Engineer: The surface this antibody Fv covers is a patch of loops, with neighbouring strand residues, on a DEAD/DEAH box helicase from Actinomycetes.

The target is: MVLAAADPANAYGAALPWPEPPEGAGHKPGRKAGSLVVLVDGDLTLYMERGGKTLLAWPTDPEDPSLRAAAEALANAARAGALGTVTVERTNGVSALTSPLGRALESAGFNATPRGLRLRA

The starting design is: VH: QVQLQESGPGLVKPSETLSLTCTVSGYSISIDDWLGWIRQPPGKGLEWIGSILVGGPTFYNPSLKTRVTISVDTSKNQFSLKLSSVTAADTAVYYCARLKQDFRDYYSDSFPTPDIWGQGTMVTVSS VL: QSALTQPPSASGSPGQSVTISCTGTSSDVGNLNYASWYQQHPGKAPKLMIYEVSKRASGVPDRFSGSKSGNTASLTVSGLQAEDEADYYCSSEENGETTVFGGGTKLTVL

Predicted complex (target, then binder):
Amino acid sequence: MVLAAADPANAYGAALPWPEPPEGAGHKPGRKAGSLVVLVDGDLTLYMERGGKTLLAWPTDPEDPSLRAAAEALANAARAGALGTVTVERTNGVSALTSPLGRALESAGFNATPRGLRLRA
Amino acid sequence: QVQLQESGPGLVKPSETLSLTCTVSGYSISIDDWLGWIRQPPGKGLEWIGSILVGGPTFYNPSLKTRVTISVDTSKNQFSLKLSSVTAADTAVYYCARLKQDFRDYYSDSFPTPDIWGQGTMVTVSS
Amino acid sequence: QSALTQPPSASGSPGQSVTISCTGTSSDVGNLNYASWYQQHPGKAPKLMIYEVSKRASGVPDRFSGSKSGNTASLTVSGLQAEDEADYYCSSEENGETTVFGGGTKLTVL
């Protein structure tokens, strides 16, 4: 389920605390305008900053079923036109193009460009 | 002091493969480094050939993509260019470069941009 | 067909200011958010002067400045000096995928 980070249906940063940011991320999630969360079975799995450049992912194993499901949900929202073109430059503070977590994005249909992993609407 | 130096044959026959090496000194090539090749025909402008992200993908100018290979040899601290099936149109000064992309700063723009250039080497394609 | 258009030449006298333009010719270069500028003296490699529209590369004097408006990036050289005589190239991404260069501008100091 893809939600705006500030959506009332998202409990994180309101009724629930944000989980600790993934190791090496360099920034924290927040209920910011233009930011998104991806929930899998109610669990915060992905957080995307406004603009889509940076992605926080709580599953660290690139083969985690929750990560795969979240990456697919994000890709489906982009293909449906809900997000426009998304280019993910960094995952958990490192380059998406050399990151193991970038593999889950590629499997969901993101393609490599020099800017990062891109999905067109 | 980071330095890049191109080396290779200055004369290549038509239909053969142009092969150049860039030797890097002053730092060790490592994962997440961007490296690339640019050329400049005599008296003309600059043309990007391609770029490689160490540990990641390689990107090529679409007009050259079918003929170009860029590779890295971290054990020799070198990277290379091969351009196959050359013609007189491939006569140019060839530059190797390190590209700047500041992923280490959360707020940086991220498109890789040639920053440190080699001195260039002239390659002439002639019979 | 270059995605970036520059005037072939520009000139100024010592102490004056000169502006060199770089215009995107297609929507694929967007608003030139990654525009950069290179200085090249004869027989030398290009040197990065400006990147990301307006950021000066290390060691570049503040009399070199960059800006953009719409699909046009500009390099301004103020307090023009004889050593500023060179070729100047703009560069940008195209469609997030490729690097493109303008055709170059020969700057003459009179």
């Amino acid at each position: 389920m893809v939600l705006a980070a500030a959506d009332p249906a998202n409990a994180y940063g309101a009724a629930l605390p944000w989980p600790e940011p993934p190791e090496g991320a360099g920034h924290k999630p927040g209920r910011k305008a233009g930011s998104l969360v991806v929930l899998v079975d109610g669990d915060l799995t992905l957080y995307m900053e406004r603009g889509g450049k940076t992605l926080l992912a709580w599953p660290t194993d690139p083969e985690d079923p929750s990560l795969r499901a979240a990456a697919e949900a994000l890709a489906n929202a982009a293909r449906a036109g809900a997000l426009g073109t998304v280019t993910v430059e960094r995952t958990n503070g490192v380059s998406a193009l050399t990151s193991p977590l970038g593999r889950a994005l590629e499997s969901a249909g993101f393609n490599a460009t020099p800017r990062g992993l891109r999905l067109r609407a | 002091q980071v330095q890049l130096q191109e080396s290779g044959p200055g004369l290549v026959k038509p239909s053969e493969t142009l092969s150049l090496t860039c030797t890097v000194s002053g730092y060790s090539i490592s994962i997440d480094d961007w490296l690339g090749w640019i050329r400049q025909p005599p008296g003309k402008g600059l043309e990007w050939i391609g770029s490689i992200l160490v540990g990641g993908p390689t990107f090529y100018n679409p007009s050259l993509k079918t003929r170009v290979t860029i590779s890295v040899d971290t054990s020799k601290n070198q990277f290379s260019l091969k351009l196959s099936s050359v013609t007189a149109a491939d006569t140019a000064v060839y530059y190797c470069a390190r590209l700047k992309q500041d992923f280490r700063d959360y707020y940086s723009d991220s498109f890789p941009t040639p920053d440190i250039w080699g001195q260039g080497t002239m390659v002439t394609v002639s019979s | 067909q270059s995605a970036l258009t520059q005037p072939p030449s520009a000139s100024g006298s010592p102490g004056q200011s000169v502006t060199i333009s770089c215009t995107g010719t297609s929507s694929d270069v967007g608003n030139l958010n990654y525009a950069s500028w290179y200085q090249q003296h004869p027989g030398k490699a290009p040197k990065l002067m400006i990147y990301e529209v307006s950021k000066r590369a290390s060691g570049v004097p503040d009399r070199f400045s960059g800006s953009k408006s719409g699909n046009t990036a500009s390099l301004t050289v103020s307090g023009l000096q004889a050593e500023d005589e060179a070729d100047y190239y703009c560069s940008s991404e195209e469609n997030g995928e490729t690097t493109v260069f303008g055709g170059g501008t020969k700057l003459t100091v009179l």

What holds them together?

Analyst: All structures and effects on binding here are computational predictions, not measurements. Numbering runs sequentially along each chain. The first two heavy-chain loops cover target L97, T98 and A112 to P114. The third reaches H27, E49, K53, T54, E89, R90, P114 and R115. The light chain meets R115, R118 and R120.

Engineer: What do heavy-chain I31→L and F103→N do?

Analyst: Predicted binding is about level, so the start remains the running best. Leucine rests against target T98 as isoleucine does. N103 gives up the ring's contact with target E89 and only grazes R90, while heavy-chain D109 sits near the like-charged E89.

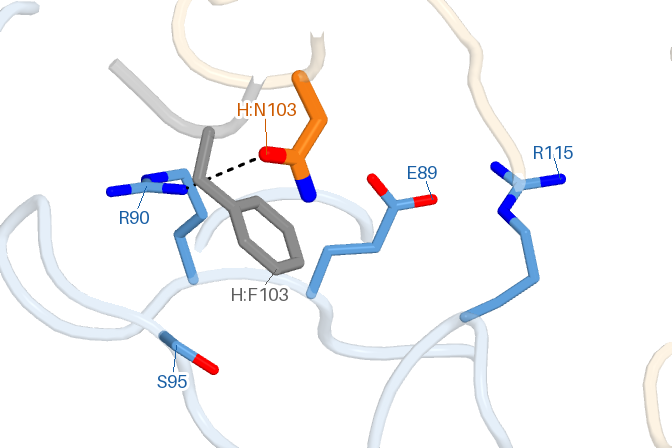
Heavy-chain F103→N near target E89, R90, S95 and R115, with the old side chain gray, the new one orange and the target blue. The close-ups each come from a single predicted structure, whose polar contacts are dashed; the text follows the consensus of the predictions, so the two can differ.

Engineer: And heavy-chain V54→S?

Analyst: It makes no real difference in silico and is dropped. Valine and serine both just brush target T98, so there is little to lose.

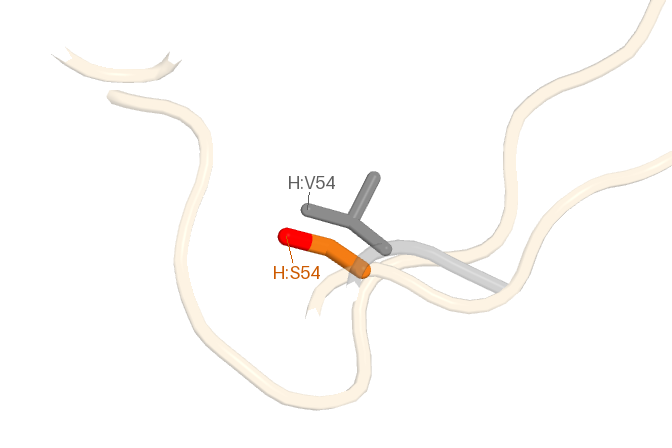
Heavy-chain V54→S, with no target residue close enough to draw.

Engineer: What about heavy-chain P57→S, F59→I, F103→Y and Y106→L?

Analyst: That variant is a far poorer predicted binder. In the running best, P57 touches target L97, F59 covers A112 to P114, F103 meets E89 and R90, and Y106 lies against H27 and T54 while hydrogen-bonding to E49. The variant cannot be placed reliably, so its contacts are unknown and no single swap takes the blame.

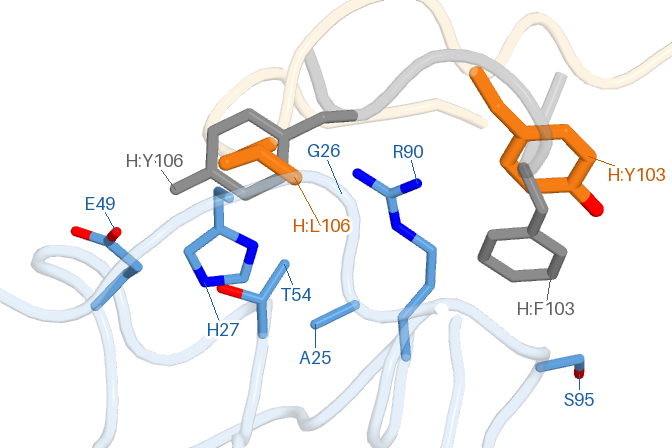
Heavy-chain Y106→L and F103→Y laid onto the earlier design's pose, near target H27, E49, T54 and R90.

Engineer: Suppose we take heavy-chain D109→S and F111→W.

Analyst: The pair outperforms by a wide margin in silico and becomes the running best. S109 trades a salt bridge to target K53 for simple contact there and a hydrogen bond to E89. W111 covers target P114 and R115 with a larger ring. Heavy-chain D105 and S108 gain backbone hydrogen bonds to R90, and Y106 to T54. Removing an acid beside E89 may let the loop settle, though the swaps share the credit.

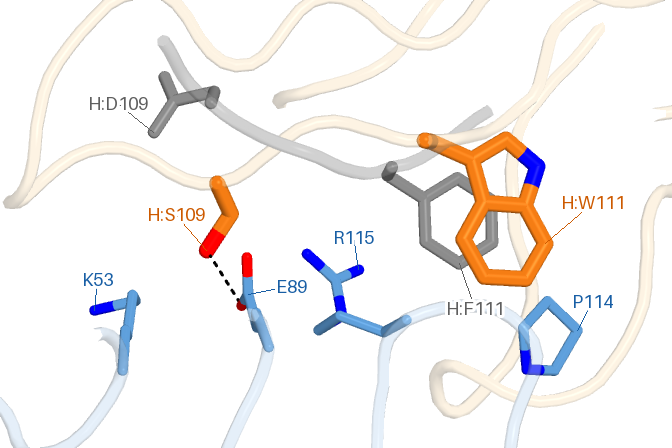
Heavy-chain D109→S and F111→W with target K53, E89, P114 and R115.

Engineer: From there, heavy-chain Y106→T?

Analyst: It is a better predicted binder and takes over as the running best. Threonine keeps the contacts with target H27, E49 and T54, including the backbone bond to T54. Heavy-chain Y107 gains a hydrogen bond to E49, perhaps because its smaller neighbour leaves room.

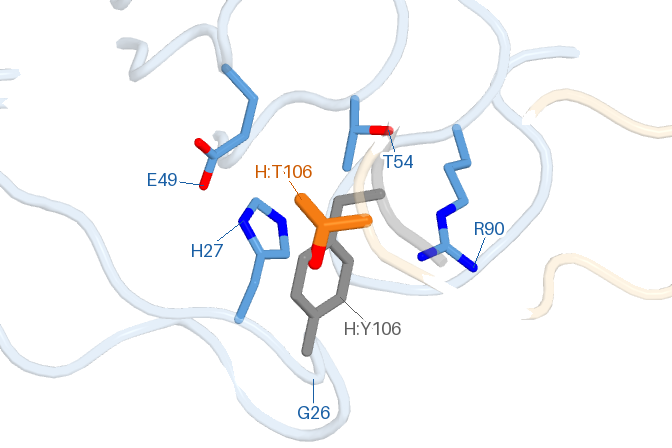
Heavy-chain Y106→T near target H27, E49, T54 and R90.

Engineer: How about heavy-chain D32→N with light-chain A57→P?

Analyst: The prediction hardly moves, and neither is kept. N32 hydrogen-bonds to target T98 just as aspartate does, and light-chain 57 makes no lasting contact either way. Heavy-chain S109 loses a hydrogen bond to target K53 at no evident cost.

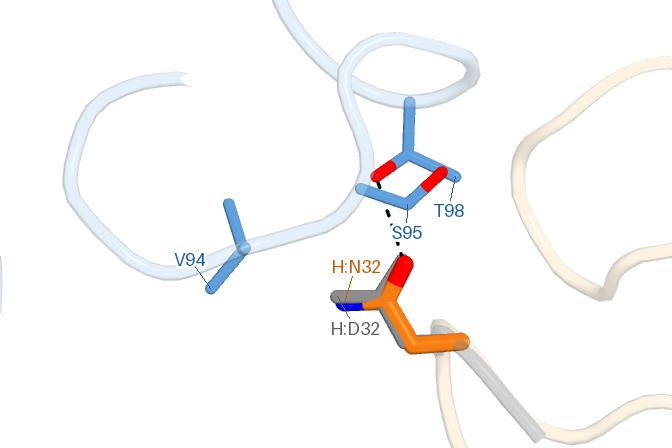
Heavy-chain D32→N beside target V94, S95 and T98.

Engineer: Take heavy-chain Y107→F and S109→R, plus light-chain Y34→H and G96→L.

Analyst: This variant underperforms badly in silico. F107 lacks the hydroxyl that bonds to target E49 and shifts from E49 and R50 to T54. R109 replaces serine's bonds to K53 and E89 with backbone bonds to E89 and R115. Light-chain H34 still meets R115, and L96 presses against R118, which glycine only skims. Heavy-chain D105 loses R90 and T106 loses H27 and E49, suggesting a displaced loop.

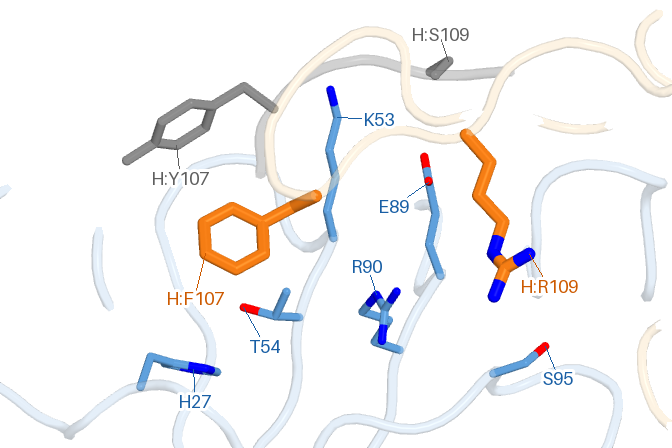
Heavy-chain Y107→F and S109→R, with the old binder laid onto the new pose, near target K53, T54, E89 and R90.

Engineer: What does heavy-chain D32→N do alone?

Analyst: It ties with the running best in silico and is set aside. The bond to target T98 persists, and heavy-chain S109 again loses its bond to K53. A threonine hydroxyl can partner an acid or an amide, so the charge seems dispensable.

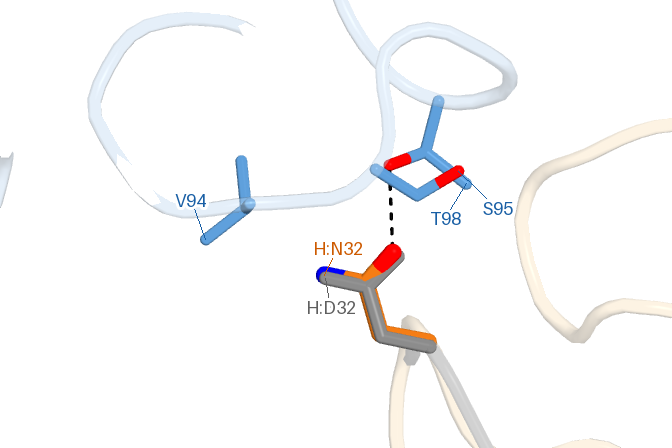
Heavy-chain D32→N alone, with target V94, S95 and T98.

Engineer: And heavy-chain D32→N, T106→Y and Y107→L with light-chain N33→D?

Analyst: Together they make a better predicted binder, and all carry forward in the running best. The restored Y106 touches target H27 and E49, keeps the backbone bond to T54 and adds one to R90. L107 stays against E49 but gives up the hydrogen bond and the R50 contact. N32 still holds T98, and light-chain 33 has no steady contact before or after. Positions 106 and 107 may do best with one ring between them, but this variant cannot isolate that.

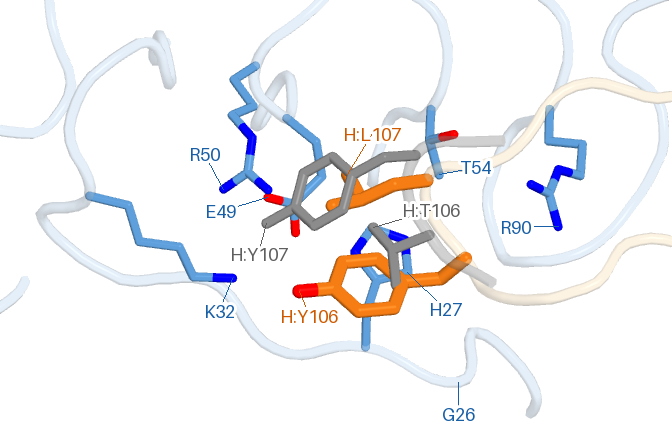
Heavy-chain T106→Y and Y107→L near target H27, E49, R50, T54 and R90.

Engineer: What comes of heavy-chain L53→N and V54→H?

Analyst: They underperform in silico, so the running best stands. L53 touches target L97 and T98, whereas asparagine keeps only L97. H54 stays as marginal as valine. A polar amide is probably a poor partner for that greasy leucine.

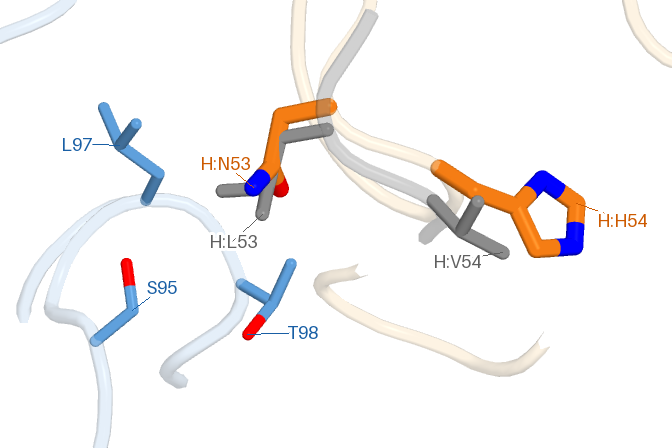
Heavy-chain L53→N and V54→H beside target S95, L97 and T98.

Engineer: And heavy-chain D105→Y?

Analyst: The result is a poorer predicted binder, which is dropped. Tyrosine reaches target G26 and H27 and bonds to the G26 backbone, but position 105 loses its backbone bond to R90. The new contacts apparently do not repay that loss, or the loss of an acid on this basic surface.

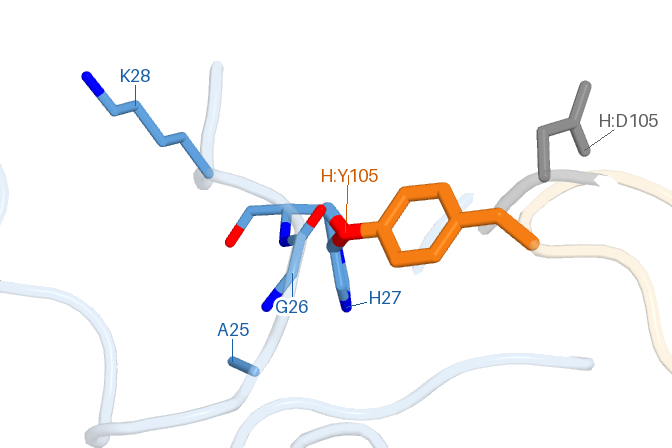
Heavy-chain D105→Y near target A25, G26, H27 and K28.

Engineer: How do heavy-chain L53→V and L107→F fare?

Analyst: In silico they underperform, and both are left behind. Valine keeps leucine's contacts with target L97 and T98. F107 leaves E49 and only skims K53 and R90. That is the visible loss, though the shorter valine may contribute.

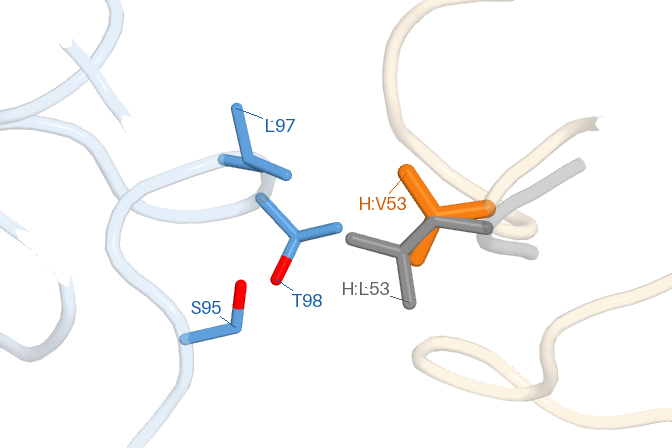
Heavy-chain L53→V with target S95, L97 and T98.

Engineer: Consider heavy-chain F103→T, L107→S and S109→E with light-chain G96→V.

Analyst: This is a much poorer predicted binder. T103 exchanges ring contact with target R90 for a backbone bond, and S107 leaves E49. E109 forms a salt bridge with R115 but abandons K53 and E89. Light-chain V96 meets R118 and loses glycine's backbone bond to T113. Heavy-chain W34 and F59 also come off L97, and D105 off R90, so the damage looks widespread.

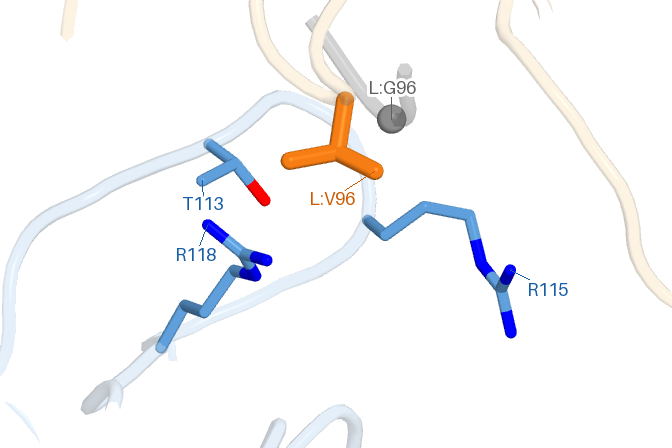
Light-chain G96→V near target T113, R115 and R118.

Engineer: What about heavy-chain F59→W, F103→G, Y106→S and W111→E?

Analyst: The variant heavily underperforms in silico. W59 adds a bond to the target A112 backbone but loses L97. G103 lets go of R90, and S106 leaves H27, E49, T54 and R90. E111 trades ring contact with P114 and R115 for a salt bridge to R115. Charge pairing seemingly cannot make up for so much lost aromatic surface.

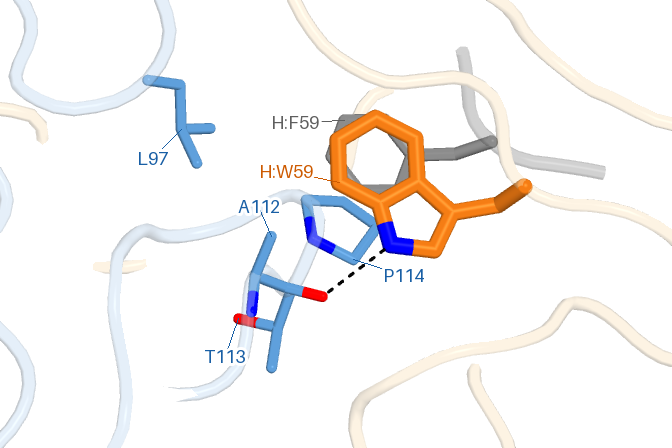
Heavy-chain F59→W with target L97, A112, T113 and P114.

Engineer: And heavy-chain L53→N with light-chain N95→L?

Analyst: That pair gives a poorer predicted binder. N53 only grazes target S95, L97 and T98, where leucine rests against the latter two. Light-chain L95 keeps the backbone bond to R118, but without an amide it loses the bond to R120. Light-chain Y34 also slips off R115. Either swap could be responsible.

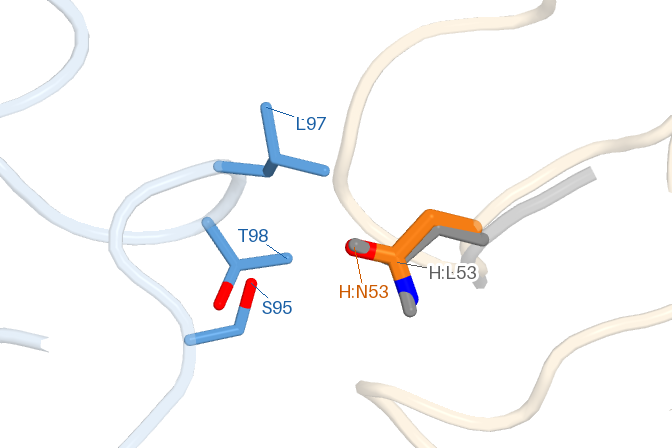
Heavy-chain L53→N near target S95, L97 and T98.

Engineer: What does heavy-chain S109→L do?

Analyst: It underperforms in silico and is not kept. Leucine lies against target E89 and R90 and makes backbone bonds to E89 and R115, but cannot supply serine's hydroxyl bonds to K53 and E89. Heavy-chain D105 loses R90, Y106 loses H27 and W34 loses L97. As with arginine and glutamate here, extra bulk seems to shift the loop.

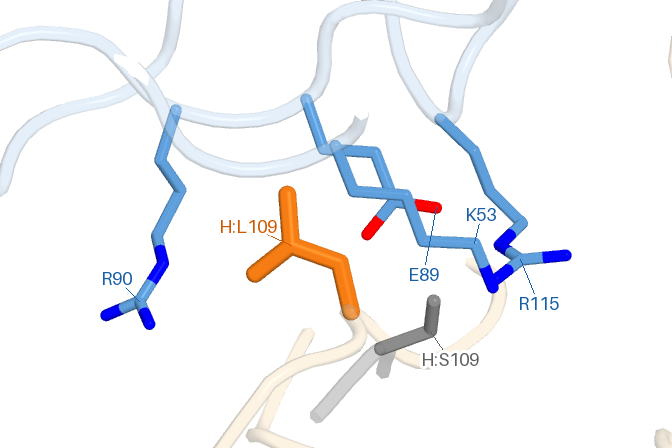
Heavy-chain S109→L among target K53, E89, R90 and R115.

Engineer: Which design comes out best overall?

Analyst: The one with heavy-chain D32→N, Y107→L, D109→S and F111→W, plus light-chain N33→D. It is a far better predicted binder than the start, with a confidently modelled interface.

Its sequence is: VH: QVQLQESGPGLVKPSETLSLTCTVSGYSISINDWLGWIRQPPGKGLEWIGSILVGGPTFYNPSLKTRVTISVDTSKNQFSLKLSSVTAADTAVYYCARLKQDFRDYLSSSWPTPDIWGQGTMVTVSS VL: QSALTQPPSASGSPGQSVTISCTGTSSDVGNLDYASWYQQHPGKAPKLMIYEVSKRASGVPDRFSGSKSGNTASLTVSGLQAEDEADYYCSSEENGETTVFGGGTKLTVL

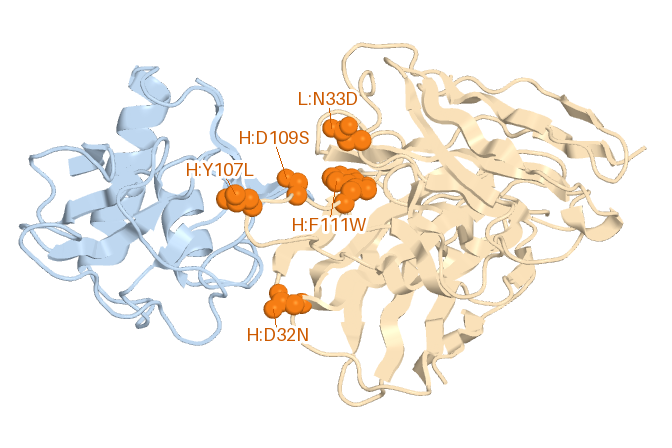
The whole final complex, with the target pale blue, the binder pale orange and side chains that differ from the start as orange spheres.

Engineer: So what does this target want?

Analyst: The predictions favor a small, neutral hydrogen-bonding residue at heavy-chain 109, between target K53 and E89, together with a large ring at 111 over P114 and R115. Heavy-chain 105 to 108 should keep their backbone bonds to R90 and T54, with aspartate at 105 and either Y106 with L107 or, less favorably, T106 with Y107 against E49. Hydrophobic heavy-chain W34, L53 and F59 cover the L97 and P114 patch. Light-chain Y34, E93, N95 and E97 offer a ring, acids and an amide to the target's arginines, while G96 bonds to T113.

Heavy-chain 31, 32, 54 and 103 tolerate some change. The predictions argue against bulk at heavy-chain 105 or 109. From combined swaps, they more tentatively argue against shrinking heavy-chain 53, putting phenylalanine at 107, enlarging light-chain 96 or trading aromatic contact for a salt bridge.